Engineer: The target is a carrier domain-containing protein from Nocardia terpenica, and the binder is an antibody Fv.

Target sequence: MFDIVADKTGYPTDMLEPGMEMEADLGVDSIKRVEIMSAMRDRYPAVGEVPMEEIGEIRTLGEITDFLARYGGGAGTAGVDAAPKA

Starting design: VH: QVQLVQSGAEVKKPGSSVKVSCKASGGSLNDYLVSWVRQAPGQGLEWMGGILPSLGIINYAQKFQGRVTITADESTSTAYMELSSLRSEDTAVYYCARRRSSTRFRREEEDEDYDIWGQGTTVTVSS VL: QSALTQPASVSASPGQSITISCTGTSSDIGGNKDVSWYQQHPGKAPKLLIFDASRRPSGVSHRFSGSKSGNTASLTISGLQAEDEADYYCASLTRNLREVFGTGTKVTVL

Modelled complex:
């Protein structure tokens, strides 16, 4: 996952930490944010089913990781703990 | 050096349509946000919409929703803006602009302009 | 979609500093860092002075600086010079890639 952020931003992977904010700490602008989230949706197809408004609320790298763990790898939790979007 | 070259000035009658082109010379538009911005005589800048072709993103300002169509042709590195049902208040200079993204960490990207504007296209709507 | 509010005009003498305010809402200025400032001389396309609220492109004078606090962005021009006489616009590019411009400020060098 952090490899996508490193690729899109130019940061070395070893400089990226879960608590970093994309905008405040990495200086990611509006266009770059959309590029990163688009690459995440391409790599993790389950993310593509989640509304962009919910994805747009993600601020930190750790929040991306947590989000992917709930939706991208959660076959055992599908439908019960995943909140479907209206 | 990349330049955005827009199509020439147009004189149009009310109720007709205009299609303005914006060609990237010496570069590409596909991976960039291309914005369309107009400026009526003596007035400020007004965003009409934009397109990010590689991601399939197209946005329109609500004021122009239903009258504006923005497209891009990757093979010719050209973006288009078409405005229909023209009125006299649509008389303006129409600009395209190519925007690149940024981040705090620098790589070997310093030689590319962040923001490139076309020369503008004057559209006059008169009866 | 209301334009961002700027003062209509600002005047100062050569060598003085001026600050132009740009006020929006939490959905544009307050909600993101992607705020830009443009300079436009008569008959010319806009020229980018500041992006990401406070960064200067290569080739833009250090006399131009930008900042943002809450729902207000500010452009400061220090050491005012005759060629700074122009129109100035702020703009916000939101997270869903929609843009809103300010109402514009005419700067007059006395």
């Amino acid at each position: 996952m952090f490899d996508i952020v490193a690729d899109k931003t130019g940061y070395p992977t070893d400089m990226l930490e879960p608590g970093m904010e994309m905008e405040a700490d990495l200086g990611v602008d509006s266009i770059k944010r959309v590029e990163i989230m688009s690459a995440m949706r391409d790599r993790y197809p389950a993310v593509g089913e989640v509304p962009m408004e919910e994805i747009g609320e993600i601020r930190t790298l750790g929040e991306i990781t947590d989000f992917l763990a709930r939706y991208g790898g959660g076959a055992g939790t599908a439908g019960v703990d995943a909140a479907p979007k209206a | 050096q990349v330049q955005l070259v827009q199509s020439g000035a147009e004189v149009k009658k009310p109720g007709s349509s205009v299609k303005v082109s914006c060609k990237a010379s010496g570069g590409s538009l596909n991976d960039y946000l291309v914005s369309w911005v107009r400026q009526a005589p003596g007035q400020g800048l007004e965003w009409m919409g934009g397109i990010l072709p590689s991601l399939g993103i197209i946005n329109y300002a609500q004021k122009f929703q239903g009258r504006v169509t923005i497209t891009a042709d990757e093979s010719t590195s050209t973006a288009y803006m078409e405005l229909s049902s023209l009125r006299s208040e649509d008389t303006a200079v129409y600009y395209c602009a190519r925007r690149r993204s940024s981040t705090r960490f620098r790589r070997e990207e310093e030689d590319e302009d962040y923001d490139i504007w076309g020369q503008g296209t004057t559209v006059t709507v008169s009866s | 979609q209301s334009a961002l509010t700027q003062p209509a005009s600002v005047s100062a003498s050569p060598g003085q500093s001026i600050t132009i305010s740009c006020t929006g809402t939490s959905s544009d200025i307050g909600g993101n860092k992607d705020v830009s400032w443009y300079q436009q001389h008569p008959g010319k396309a806009p020229k980018l002075l500041i992006f990401d609220a406070s960064r200067r492109p290569s080739g833009v004078s250090h006399r131009f600086s930008g900042s943002k606090s809450g729902n207000t962005a500010s452009l400061t021009i220090s050491g005012l010079q005759a060629e700074d006489e122009a129109d100035y616009y702020c703009a916000s590019l939101t997270r869903n890639l929609r843009e809103v411009f300010g109402t514009g400020t005419k700067v007059t060098v006395l």

How does the antibody sit?

Analyst: All structures and binding changes here are computational predictions, not experimental observations. Numbering is sequential along each chain; H: marks the heavy chain, L: the light chain, and unprefixed residues belong to the target.

The antibody surrounds the start of the helix beginning at Ser30. CDR-H3 runs along Asp29 and Lys32 and reaches the Gly10–Tyr11 loop. CDR-H1 and CDR-H2 meet Ile31, Val34, Glu35 and Ser38, while the light chain covers Glu23, Ser30, Ile31 and Arg33.

Engineer: The first trial is L:Leu97Arg, in CDR-L3, where the leucine rests against Ser30, Ile31 and Val34. What happens?

Analyst: The mutation is predicted to destabilize the complex severely. No reliable pose emerges, so the new contacts are unknown. A charged group probably fits poorly against the nonpolar Ile31 and Val34. The starting design remains the parent sequence, the best so far, on which each trial builds.

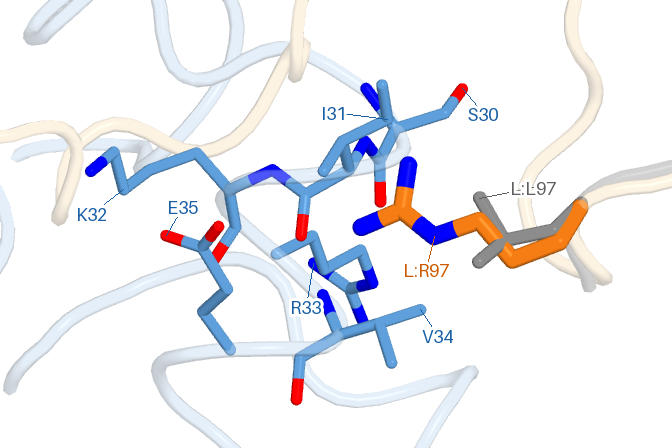
L:Leu97Arg is overlaid on the earlier pose near Ser30, Ile31 and Val34, with the old side chain gray, the new one orange and target residues blue. These views use one predicted model apiece and draw its polar contacts as dashes; the description keeps to bonds found in a majority of the models.

Engineer: What about H:Ser102Trp? This CDR-H3 serine hydrogen-bonds to Asp29 through both backbone and side chain.

Analyst: It is predicted to stabilize the complex and joins the parent sequence. Tryptophan keeps the backbone bonds and trades the side-chain bond for packing on Asp29. Nearby, H:Arg104 shifts its hydrogen bonds toward Glu23 and Gly27, and H:Phe105 reaches Leu26. The gain may come from the larger surface, the resettled loop, or both.

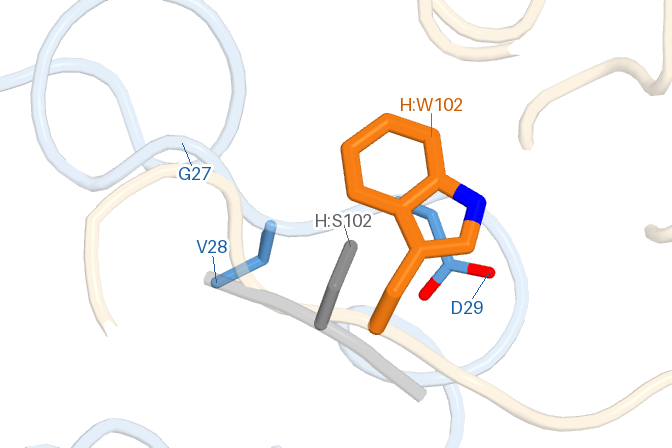
H:Ser102Trp is shown with Gly27, Val28 and Asp29.

Engineer: In CDR-H1, H:Leu33 lies against Ile31. How does H:Leu33Phe fare?

Analyst: Predicted stability is essentially unchanged, so leucine stays. Phenylalanine also touches Ile31, while the light chain gains a contact with Met52 and loses some with Ser30. Either hydrophobic side chain seems able to cover this spot.

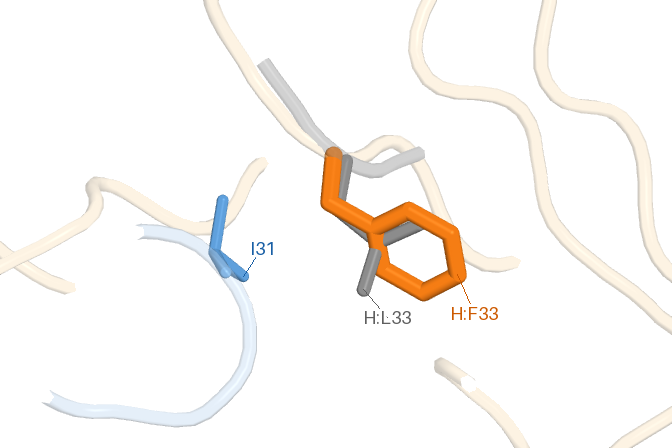
H:Leu33Phe is shown beside Ile31.

Engineer: Take H:Arg104His, in CDR-H3. The arginine lies along Gly27 and hydrogen-bonds to the backbones of Gly27 and Glu23.

Analyst: This one is predicted to destabilize the complex and is dropped. Histidine keeps the Gly27 backbone bond and touches Leu26, but the Glu23 bond disappears, as does H:Phe105's packing on Leu26 and Gly27. The shorter side chain probably lacks the reach to anchor the loop in the same way.

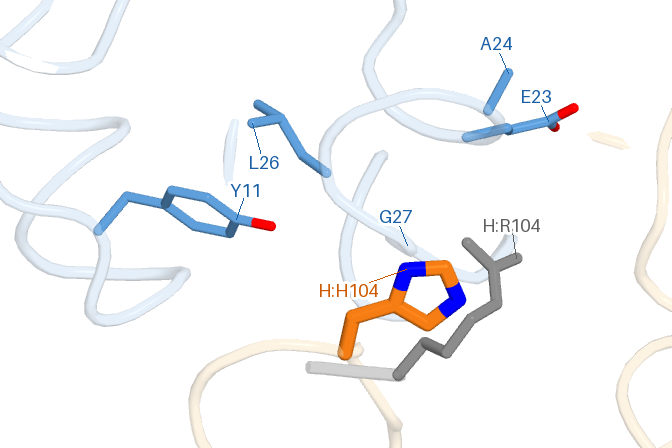
H:Arg104His is shown with Glu23, Leu26 and Gly27.

Engineer: H:Leu55, in CDR-H2, covers Val34, Glu35 and Ser38. What does H:Leu55Arg do?

Analyst: A large destabilization is predicted, and leucine is retained. Arginine still touches Ser38 and forms a salt bridge with Asp42, but it leaves Val34 and Glu35 and approaches the positive Lys8. The salt bridge apparently cannot repay the lost packing and the likely repulsion.

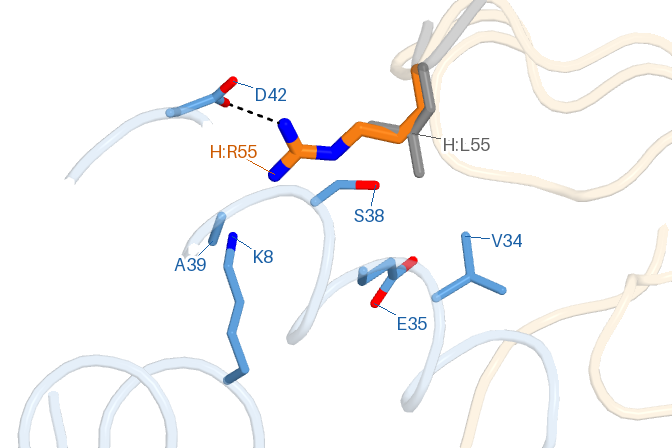
H:Leu55Arg is shown with Lys8, Val34, Glu35, Ser38 and Asp42.

Engineer: And L:Arg95Gln? This CDR-L3 arginine forms a salt bridge with Glu23, but also presses against the like-charged Arg33 and Arg59, with a backbone bond to Arg33.

Analyst: The change is predicted to destabilize the complex, so it is set aside. Glutamine keeps the backbone bond and contacts Arg33 and Gly56, but loses Glu23 and Arg59. Arginine's reach and interactions seem to outweigh the cost of its positive neighbors.

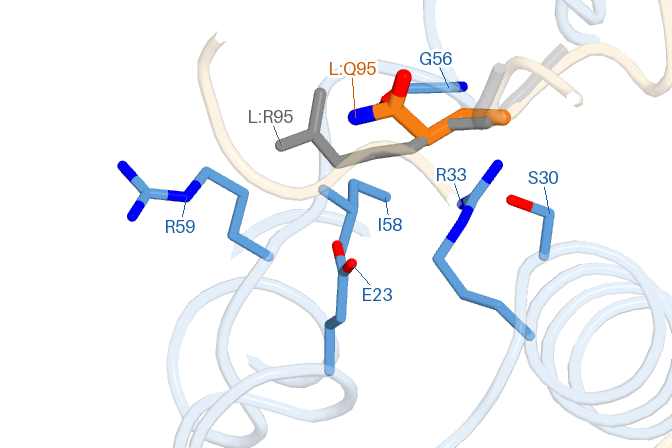
L:Arg95Gln is shown with Glu23, Arg33, Gly56 and Arg59.

Engineer: H:Leu52, in CDR-H2, only grazes Ile31. What comes of H:Leu52Tyr?

Analyst: Tyrosine is predicted to stabilize the complex and is carried forward. It packs against Ile31 and Glu35 and hydrogen-bonds to Glu35. A ring tipped with a hydroxyl plausibly suits a site where a nonpolar side chain adjoins a carboxylate.

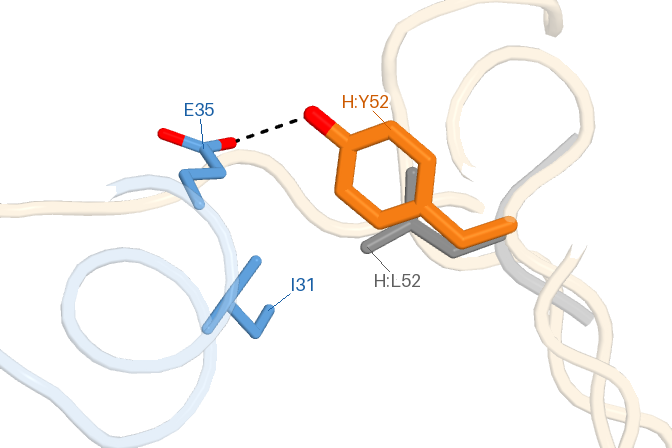
H:Leu52Tyr is shown with Ile31 and Glu35.

Engineer: Consider L:Asp34His, in CDR-L1. The aspartate touches and hydrogen-bonds to Ser30, but sits near the negative Asp29.

Analyst: The prediction is about even, and aspartate stays. Histidine lies against Asp29 and bonds to the Val28 backbone, giving up the Ser30 bonds. Relief of repulsion and the new contacts may simply offset that loss.

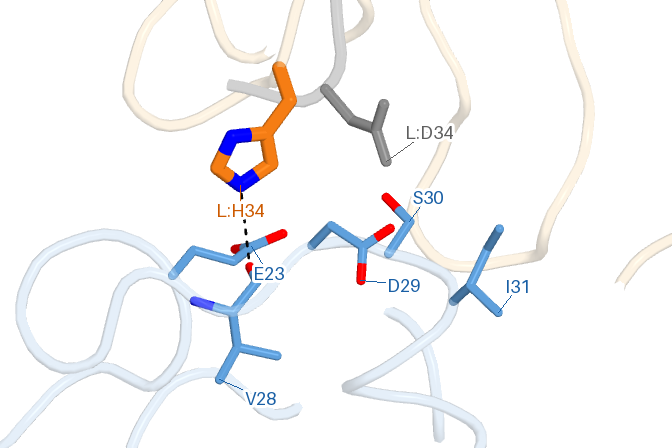
L:Asp34His is shown with Val28, Asp29 and Ser30.

Engineer: In the same loop, L:Asn32 brushes Glu23 and Ser30. What about L:Asn32Ser?

Analyst: It is predicted to leave stability much the same and is not adopted. Serine skims only Ser30. With so little contact either way, there is probably little to gain or lose.

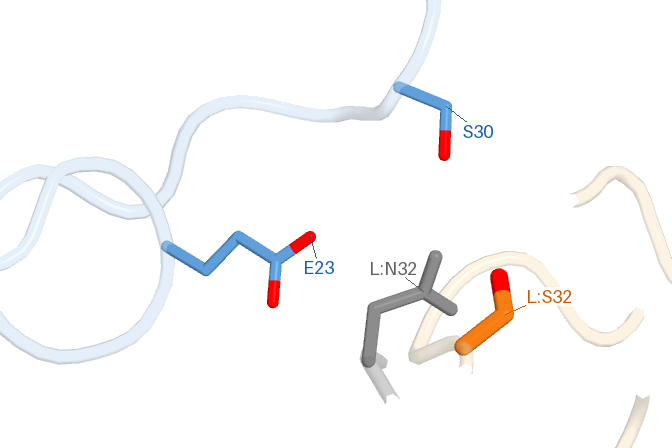
L:Asn32Ser is shown with Glu23 and Ser30.

Engineer: How does H:Tyr114Arg do? This CDR-H3 tyrosine bonds to Asp29 in the starting design, but has no consistent target contact in the parent sequence.

Analyst: No real change in stability is predicted, so tyrosine remains. Arginine makes no consistent contact either. A positive charge near Asp29 sounds useful, but no salt bridge appears.

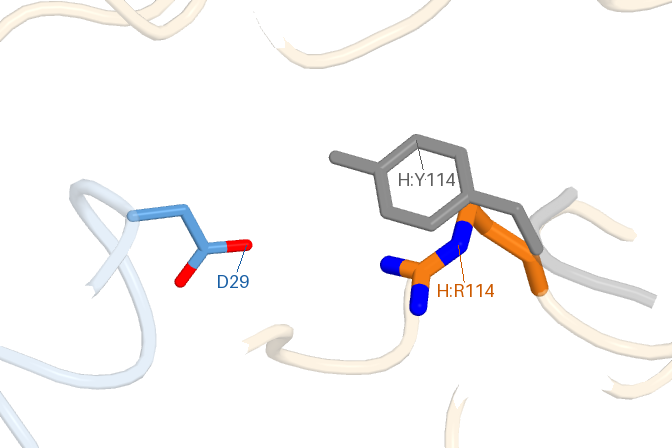
H:Tyr114Arg is shown with Asp29.

Engineer: Also in CDR-H3, H:Thr103 rests on Thr9 and Val28. What is the effect of H:Thr103Ser?

Analyst: The mutation is predicted to stabilize the complex and enters the parent sequence. Serine hydrogen-bonds to the Thr9 backbone and packs on Val28 and Lys32, while H:Arg99 gains contact with Ile31. Removing the methyl group may let the hydroxyl settle into a better bonding position.

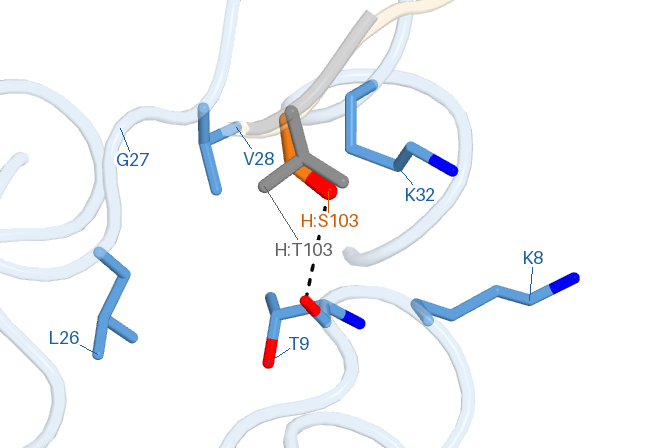
H:Thr103Ser is shown with Thr9, Val28 and Lys32.

Engineer: What about L:Arg95Asp? The arginine now lies against Arg33 and Gly56, with hydrogen bonds to both, despite sharing Arg33's charge.

Analyst: Reversing the charge is predicted to destabilize the complex, and arginine is kept. Aspartate forms a salt bridge with Arg59 but loses Arg33 and Gly56, and H:Ser103 loses its packing on Val28 and Lys32. Together with the glutamine result, this suggests that a long side chain matters more here than matching the nearby charges.

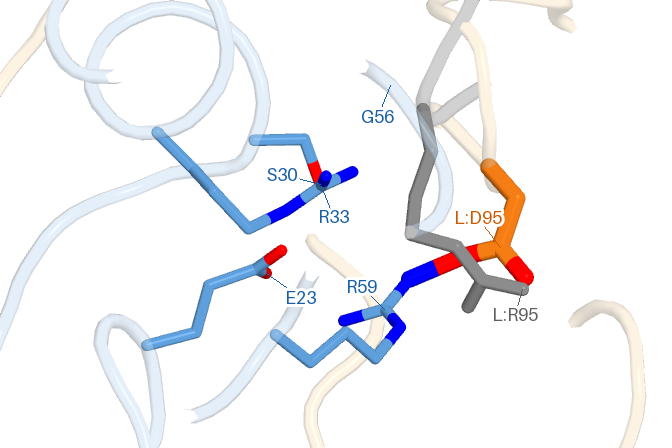
L:Arg95Asp is shown with Arg33, Gly56 and Arg59.

Engineer: In CDR-H3, H:Ser101 touches Ile31 and Lys32 and hydrogen-bonds to Lys32 and Glu35. How does H:Ser101Gln turn out?

Analyst: It is predicted to destabilize the complex sharply and is discarded. Glutamine still reaches Ile31 and Glu35 but loses Lys32. Further along, H:Ser103 also loses Lys32, H:Phe105 loses Leu26, and H:Arg106 loses its backbone bond with Thr9. The longer side chain probably crowds a tight site and displaces the loop.

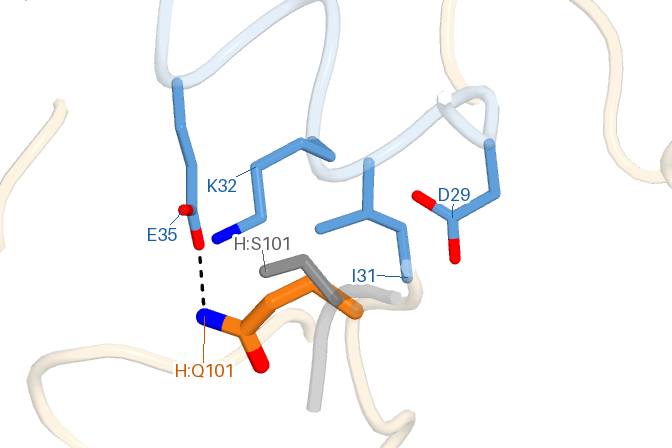
H:Ser101Gln is shown with Ile31, Lys32 and Glu35.

Engineer: Suppose L:Leu97, still against Ser30, Ile31 and Val34, becomes aromatic with L:Leu97Trp.

Analyst: The complex is predicted to be destabilized, so leucine stays. Tryptophan packs on Ile31 and Val34 and makes a backbone bond to Ser30, but H:Arg99 and H:Ser103 lose packing contacts. Its nonpolar surface may suit the patch better than arginine's charge, while its bulk disturbs the fit of CDR-H3.

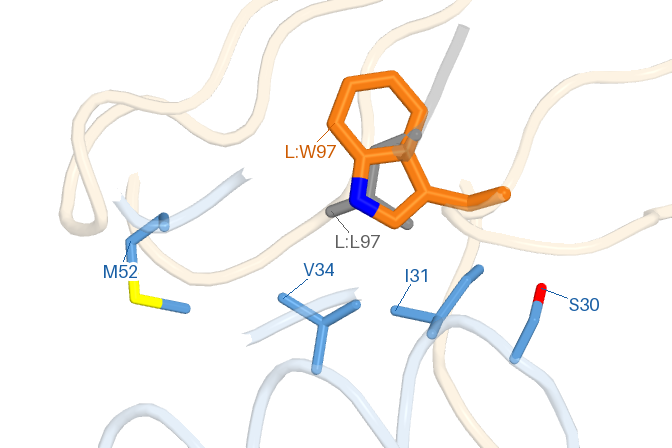
L:Leu97Trp is shown with Ser30, Ile31 and Val34.

Engineer: What does H:Leu33Gly do, given that the leucine contacts Ile31?

Analyst: The predicted destabilization is large, and the mutation is not kept. Glycine has no consistent target contact, H:Tyr52 loses Glu35, and H:Leu55 loses Ser38. Since phenylalanine is tolerated, hydrophobic bulk here probably both covers Ile31 and supports CDR-H2.

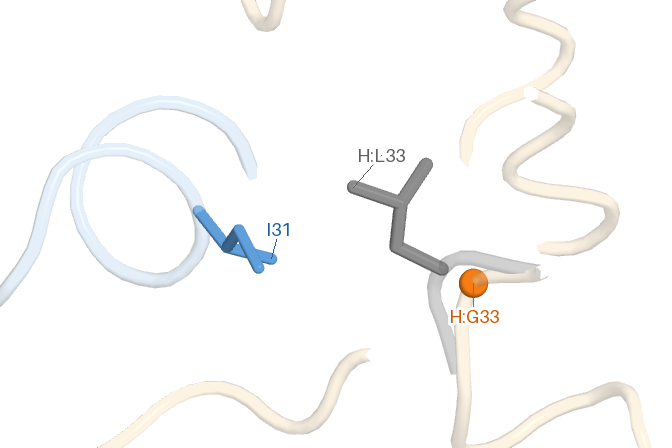
H:Leu33Gly is shown beside Ile31.

Engineer: And L:Leu97Arg in the present parent sequence, where leucine has the same contacts with Ser30, Ile31 and Val34?

Analyst: Again it is predicted to destabilize the complex severely and is dropped. As before, there is no reliable pose to interpret. The gains elsewhere do not appear to compensate for a charge at this nonpolar patch.

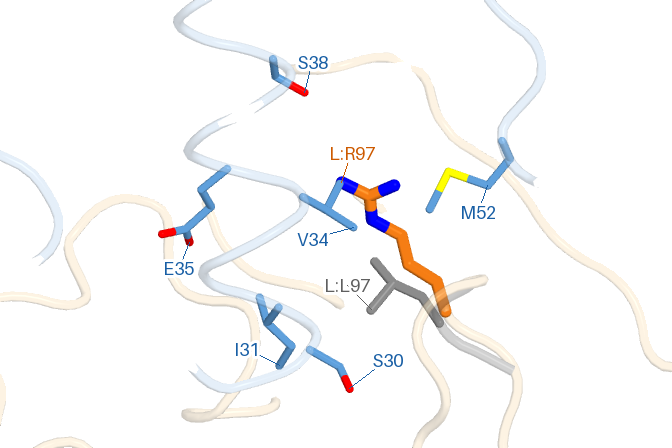
L:Leu97Arg is overlaid on the earlier pose near Ser30, Ile31 and Val34.

Engineer: Which design is best overall?

Analyst: The one carrying H:Leu52Tyr + H:Ser102Trp + H:Thr103Ser. It is predicted to form a much more stable complex than the starting design, although confidence in the modelled interface is only moderate.

Final design: VH: QVQLVQSGAEVKKPGSSVKVSCKASGGSLNDYLVSWVRQAPGQGLEWMGGIYPSLGIINYAQKFQGRVTITADESTSTAYMELSSLRSEDTAVYYCARRRSWSRFRREEEDEDYDIWGQGTTVTVSS VL: QSALTQPASVSASPGQSITISCTGTSSDIGGNKDVSWYQQHPGKAPKLLIFDASRRPSGVSHRFSGSKSGNTASLTISGLQAEDEADYYCASLTRNLREVFGTGTKVTVL

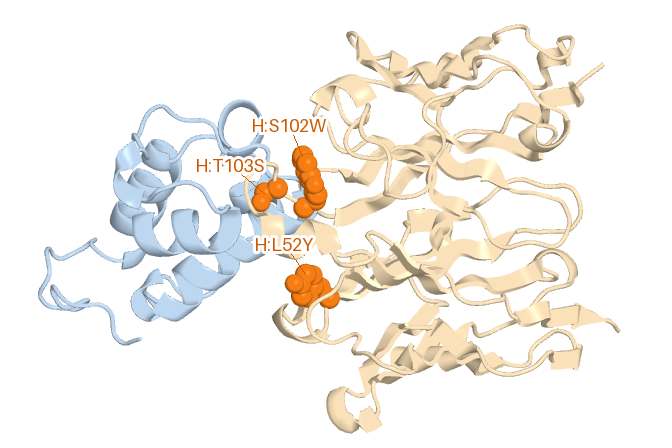
The whole final complex is shown with the target pale blue, the binder pale orange and side chains that differ from the start as orange spheres.

Engineer: So what does this target want from a binder?

Analyst: The predictions favor hydrophobic cover over the helix face around Ile31 and Val34: leucine at L:97 and H:55, and leucine or phenylalanine at H:33. Tyrosine at H:52 extends that cover and bonds to Glu35.

In CDR-H3, they favor small hydroxyl side chains at H:101 and H:103, near Lys32, with tryptophan between them keeping the backbone bonds to Asp29. Long arginines are preferred at H:104, by Gly27, and at L:95, by Arg33 and Gly56. The substitutions tried at L:32, L:34 and H:114 make little predicted difference.

The changes to avoid are arginine at L:97 or H:55, extra bulk at L:97 or H:101, glycine at H:33, and shorter replacements for the two arginines. Where a new salt bridge comes at the cost of existing packing, the predictions favor keeping the packing.